User: The target is the HTH-type transcriptional regulator ImmR from Mediterraneibacter.

Target sequence: MANIQLADNLRRLRKQYNYTQAQIGKKLHITHQAYSNYETGVREPNLQLLAELSWIYHTSVDSLITQCCNAKNPSSVEVKNYFCIKIENSENDILLTKNEVNLLLKYRSAGEAERKLAHEALDFTER

Starting minibinder: SGTDLPQAMVDVYEERIAYLQDMVVEMKAENDPDVEMYQRGIEMNKATVRRIRSIMREVEANQ

Modelled complex:
Amino acid sequence: MANIQLADNLRRLRKQYNYTQAQIGKKLHITHQAYSNYETGVREPNLQLLAELSWIYHTSVDSLITQCCNAKNPSSVEVKNYFCIKIENSENDILLTKNEVNLLLKYRSAGEAERKLAHEALDFTER
Amino acid sequence: SGTDLPQAMVDVYEERIAYLQDMVVEMKAENDPDVEMYQRGIEMNKATVRRIRSIMREVEANQ
Repeated sequence: MANIQLADNLRRLRKQYNYTQAQIGKKLHITHQAYSNYETGVREPNLQLLAELSWIYHTSVDSLITQCCNAKNPSSVEVKNYFCIKIENSENDILLTKNEVNLLLKYRSAGEAERKLAHEALDFTER
Repeated sequence: SGTDLPQAMVDVYEERIAYLQDMVVEMKAENDPDVEMYQRGIEMNKATVRRIRSIMREVEANQ
């Protein structure tokens, strides 16, 4: 699932390379709007899209979904609002808000029927 | 069982909407060209919340 950290990483990397959303969309062979949907969390990127972005930015998919969390010099906003989940043998962490952690816990404890209902709500499949 | 998972989904989407709204404020101050796309993203995330809440009402009505 795309979290606020992932959406922020995509915007930050794009700005770092001085690309517009339209330019990234062109590189991905998708529309400007379709790319913007990933930056705003309207749509979650699949593994193929993440792989293509990792190639464009000369990085790994892992680097797209994690962030370096420097405990010695954390930003006050990031520390107060985020849980830093340490990945063993990695310099990077997964940053999640309290609500994002709670969603993961509720998903893990939910039955199959409730999980299926949640997936259907997010897919926006029309009848 | 119940609406615990859908409510947790709403909470995450509302948090994302608030994050994007704060972002738009800063982007407007800087004349960022992404402002209108981010505003559209906010409205689309709000539409998702409305769909999730509609599903929650259906689940509650069937209990």

Reply: All structures and outcomes here are predicted, and none rests on binding measurements.

User: What do the binder substitutions T3S and E15Q do?

Reply: They are predicted to be damaging, so the starting design stays. Q15 keeps the hydrogen bond to target T97 and removes a like charge near target E100, but loses contact with target I4. Binder position 3 has little contact either way.

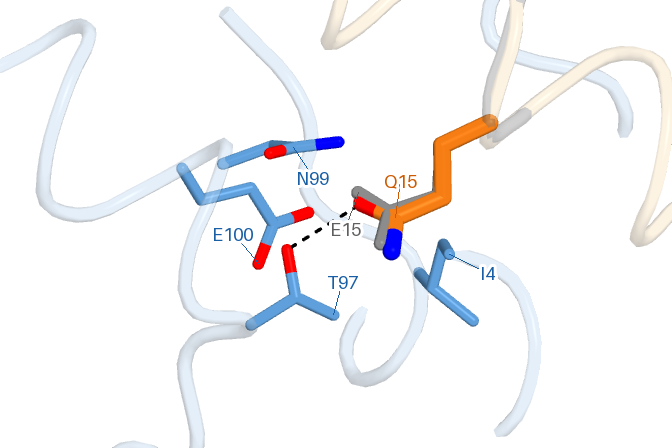
E15Q is shown with the old side chain gray, the new one orange, and target I4, T97, N99 and E100 blue. Throughout, dashed lines are the polar contacts of just the one model drawn; some don't hold up in repeat predictions, and the text doesn't count them.

User: What about D4A with M37D?

Reply: This mutant is predicted to bind better and becomes the best design so far. M37 lies against target H32, Q33 and S36, whereas D37 hydrogen-bonds to target Q21 and H32, which may suit this polar patch. A4 also gains a backbone hydrogen bond to target E114, so either substitution could be responsible.

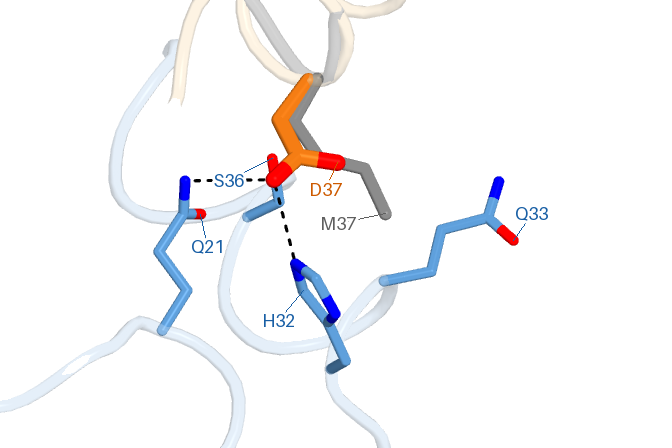
M37D is shown with target Q21, H32, Q33 and S36.

User: And D32Y, R51P and I55V on that design?

Reply: They are predicted to be severely damaging and are dropped. No reliable binding pose emerges. Tyrosine cannot replace D32's salt bridges to target R11 and K15, and proline may disrupt the binder's second helix.

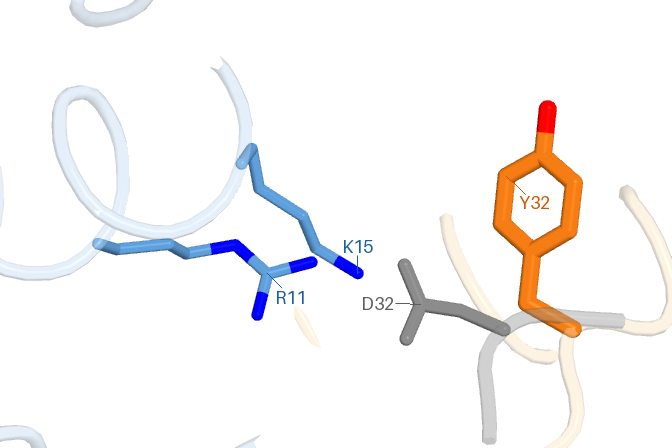
D32Y is overlaid on the earlier pose beside target R11 and K15.

User: How do A4E and D37E fare?

Reply: The pair is predicted to be tolerated, with no clear gain, and is not kept. E4 adds a salt bridge to target K106, while E37 keeps the hydrogen bond to target H32 but loses the one to target Q21.

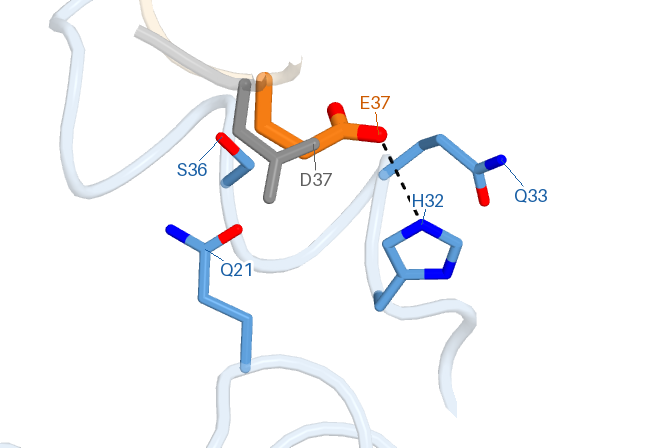
D37E appears with target Q21, H32, Q33 and S36.

User: What if D37E comes with E26K and E36A?

Reply: That combination is predicted to be advantageous and is carried forward. E37 rests against target H32 and S36 without D37's hydrogen bonds, K26 only grazes target S76, and A36 has no stable contact. These contacts do not explain the gain.

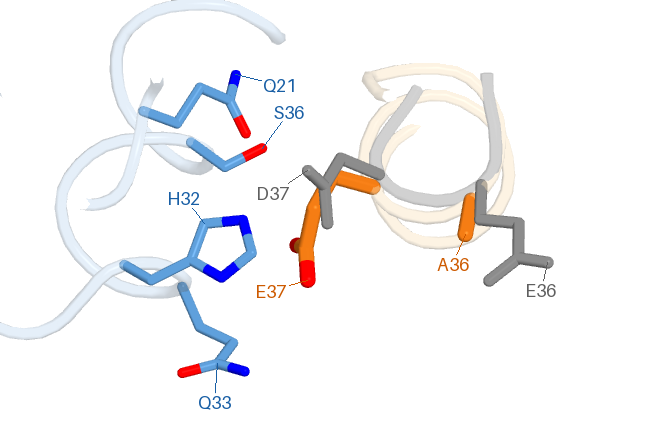
D37E and E36A appear with target Q21, H32, Q33 and S36.

User: What happens with G2H and R40K?

Reply: The mutant is predicted to bind worse and is set aside. R40 hydrogen-bonds to target N37 and the backbone of target Q33, while K40 bonds only to Q33, perhaps because lysine lacks arginine's branched tip. Binder position 2 remains marginal.

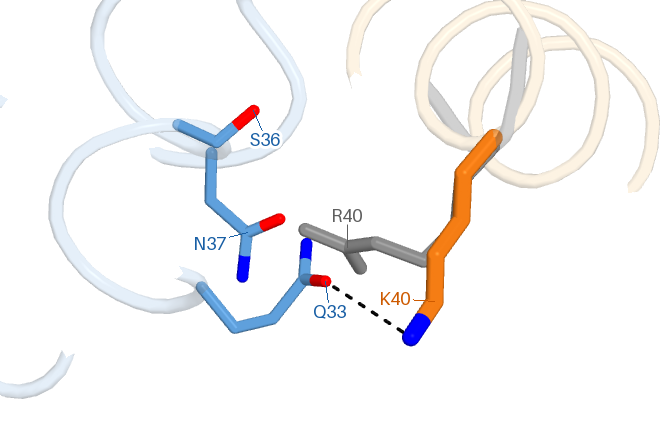
R40K is drawn with target Q33, S36 and N37.

User: And D22A with E37D?

Reply: Predicted to bind better, this becomes the best design so far. D37 regains its hydrogen bonds to target Q21 and H32. A22 newly touches target V77, and binder M23 and K26 also engage that loop, so either site may contribute.

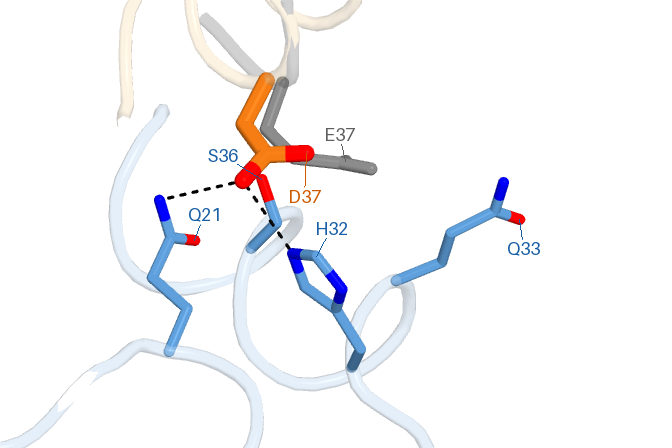
E37D is drawn with target Q21, H32, Q33 and S36.

User: What do M9S and E15D do?

Reply: They are predicted to be very damaging and are discarded. M9 nestles against target L103, A118 and L122, nonpolar contacts that the small serine loses. The shorter D15 gives up target T97 and N99, and the binder shifts position.

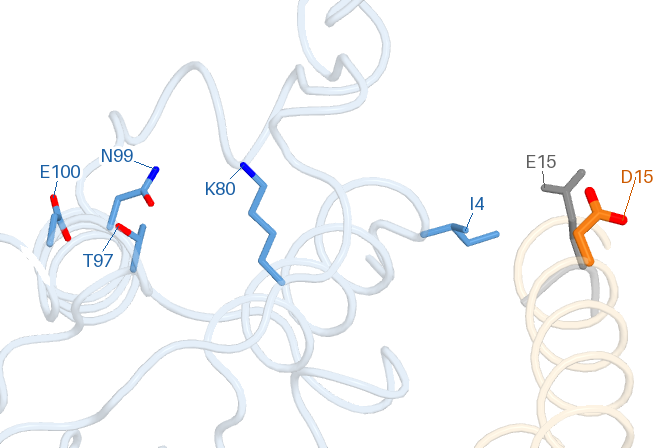
E15D is shown with target I4, K80, T97, N99 and E100.

User: How about P6L and D37M?

Reply: This pair is predicted to bind worse, so neither stays. M37 touches target H32, Q33 and S36 but forfeits the aspartate's hydrogen bonds, consistent with a preference for an acid here. Binder position 6 also trades target E114 for A118.

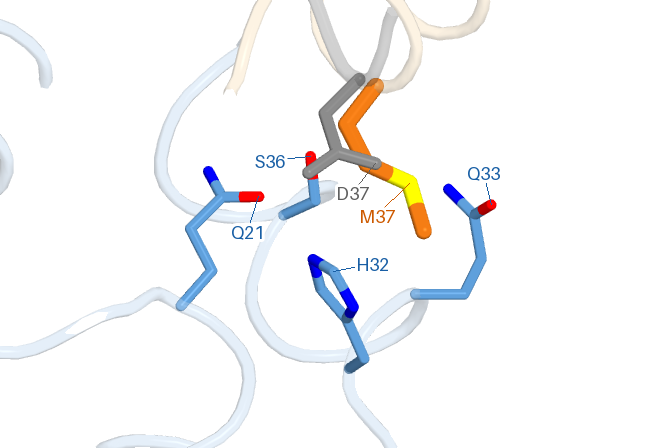
D37M is shown with target Q21, H32, Q33 and S36.

User: And E15K with M27K?

Reply: The mutant is predicted to bind far worse and is rejected. It has no dependable pose, so explanations are tentative. K15 may disturb E15's fit against target I4, T97 and N99, while K27 puts a positive charge where methionine meets target R11.

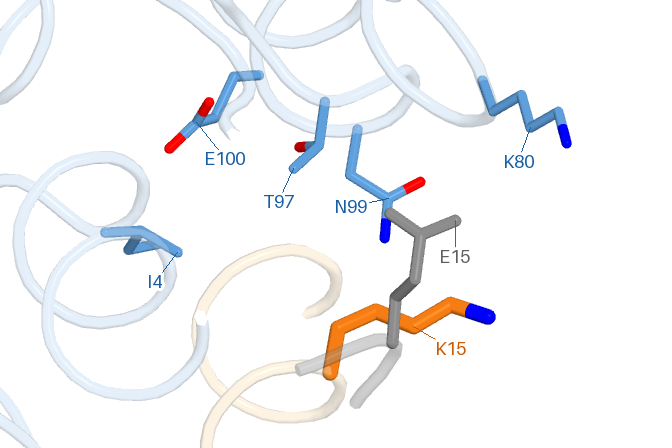
E15K appears with target I4, K80, T97, N99 and E100.

User: What comes of Y38S and R51K?

Reply: Together they are predicted to be highly damaging and are not kept. Y38 hydrogen-bonds to target E39 and lies against target T40, whereas serine scarcely reaches T40. K51 touches target A121 but loses R51's bond to that backbone and its contact with target F124.

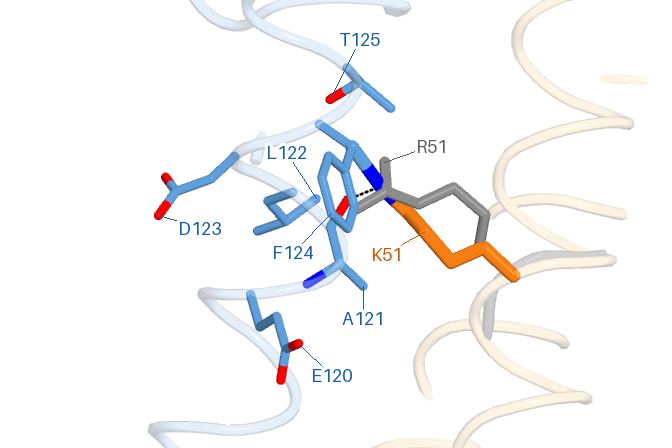
R51K appears with target residues E120 through T125.

User: What about L5N, D32Y and R51L?

Reply: This mutant is predicted to bind much worse and is dropped. Its placement is uncertain. L5 normally sits among target K106, Y107, A110, E114, R115 and A118, where polar asparagine probably fits poorly. The other substitutions remove side chains that form salt bridges or a hydrogen bond, so the cause is not isolated.

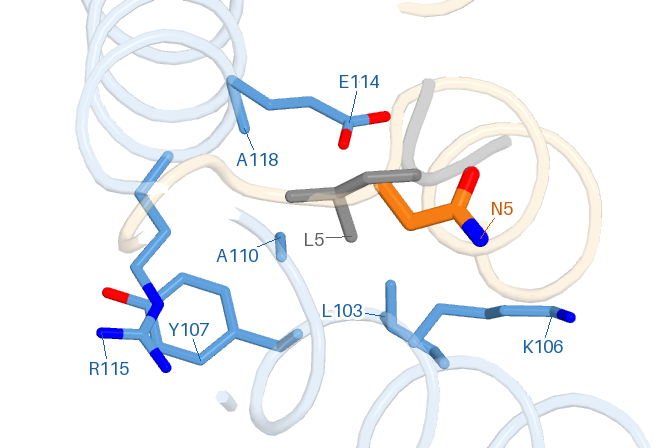
L5N is overlaid on the earlier pose among target K106, Y107, A110, E114, R115 and A118.

User: How do A4D, D37M and Y38F fare?

Reply: They are predicted to be strongly damaging, leaving the best design so far unchanged. F38 still touches target T40 but lacks the hydroxyl that bonds to target E39, and M37 loses the bonds to target Q21 and H32. D4 retains the backbone bond to target E114, making those polar losses the likelier cause.

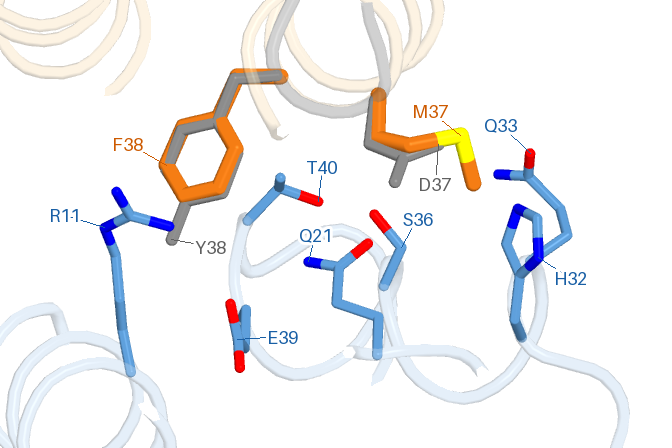
D37M and Y38F are drawn with target R11, Q21, H32, Q33, S36, E39 and T40.

User: And A8H with I55Y?

Reply: The pair is predicted to bind worse and is set aside. H8 keeps alanine's contacts with target L103 and K106, and Y55 adds a hydrogen bond to the backbone of target L117. However, binder A4 and L5 lose contacts, suggesting that the added bulk unsettles the start of the first helix.

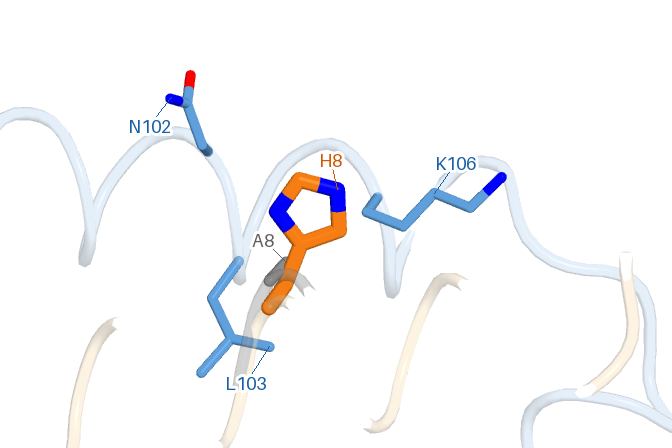
A8H is drawn with target N102, L103 and K106.

User: What do D11F and Y38D do?

Reply: They are predicted to be very damaging, and neither is retained. F11 still touches target N99. D38 gains a salt bridge to target R11 but gives up target E39 and T40, while binder M23 and M27 lose hold of R11. The new charge pair seems a poor exchange for tyrosine's contacts.

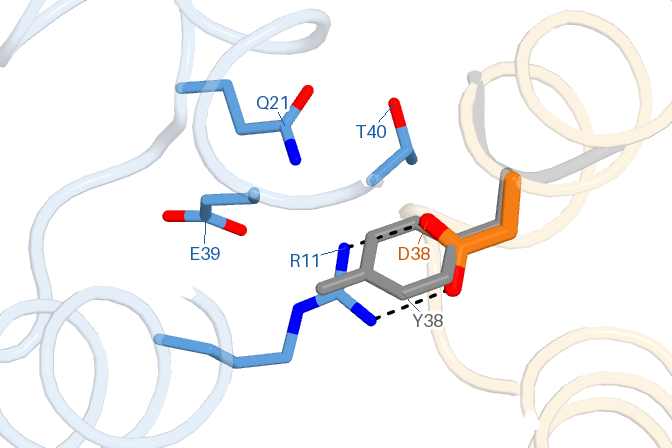
Y38D is shown with target R11, Q21, E39 and T40.

User: How about M23T and R51N?

Reply: This mutant is predicted to bind far worse and is discarded. N51 preserves arginine's contacts with target A121 and F124. T23 keeps target R11 but loses target S76 and V77, and binder D34 loses its salt bridge to R11. That points tentatively to M23T.

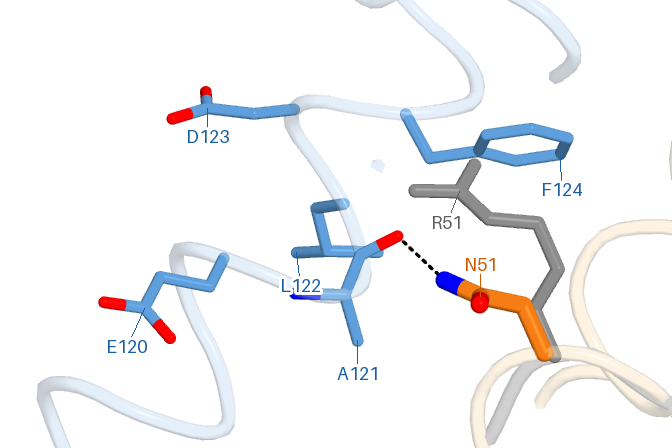
R51N is shown with target residues E120 through F124.

User: And R16K with L20N?

Reply: These are predicted to be advantageous, and both are kept. Like arginine, K16 hydrogen-bonds to the backbones of target A2 and G41. L20 merely touches target T40, whereas N20 hydrogen-bonds to its backbone, a plausible source of the gain, though neither substitution is tested alone.

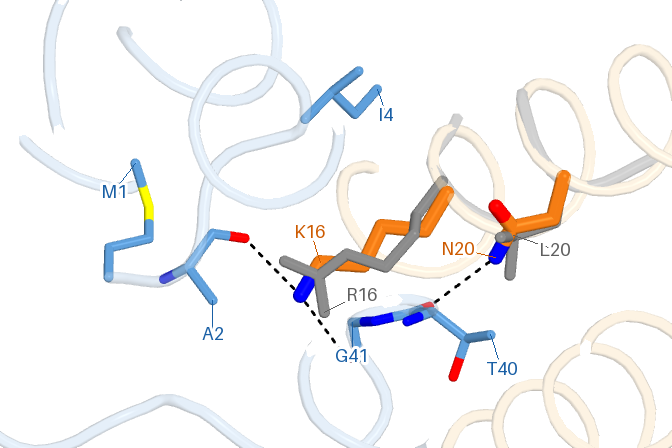
R16K and L20N appear with target M1, A2, I4, T40 and G41.

User: Which design is best overall?

Reply: That mutant, which is predicted to bind far better than the start. It carries D4A, R16K, L20N, D22A, E26K, E36A and M37D. Its interface is modelled with confidence, although the contacts with target S76 and V77 do not persist.

Final sequence: SGTALPQAMVDVYEEKIAYNQAMVVKMKAENDPDVADYQRGIEMNKATVRRIRSIMREVEANQ

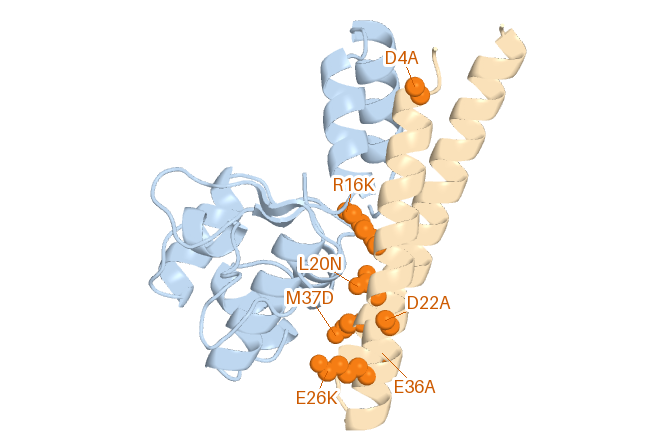
The whole complex shows the target pale blue, the binder pale orange and the substituted side chains as orange spheres.

User: What does this target want from a binder?

Reply: On the binder's first helix, the predictions favor nonpolar L5 and M9 against the target surface spanning L103 to L122, glutamate at 15 reaching target I4 and T97, and methionines at 23 and 27 beside target R11. Hydrogen-bond donors at binder positions 16 and 20 appear to suit the target backbone at A2, T40 and G41.

In the binder's loop and second helix, they favor acids at 32 and 34 facing the target's basic patch of R11, R14 and K15, and another acid at 37 near target H32. Tyrosine at 38 offers a ring and a hydroxyl to target T40 and E39, while arginines at 40 and 51 reach target Q33 and F124, respectively.

Because the substitutions come in groups, individual preferences remain inferences. The predictions argue against small polar residues at binder positions 5, 9 and 23, added bulk at 8 and 55 together, methionine at 37, proline within the second helix, and replacing E15, D32 or Y38.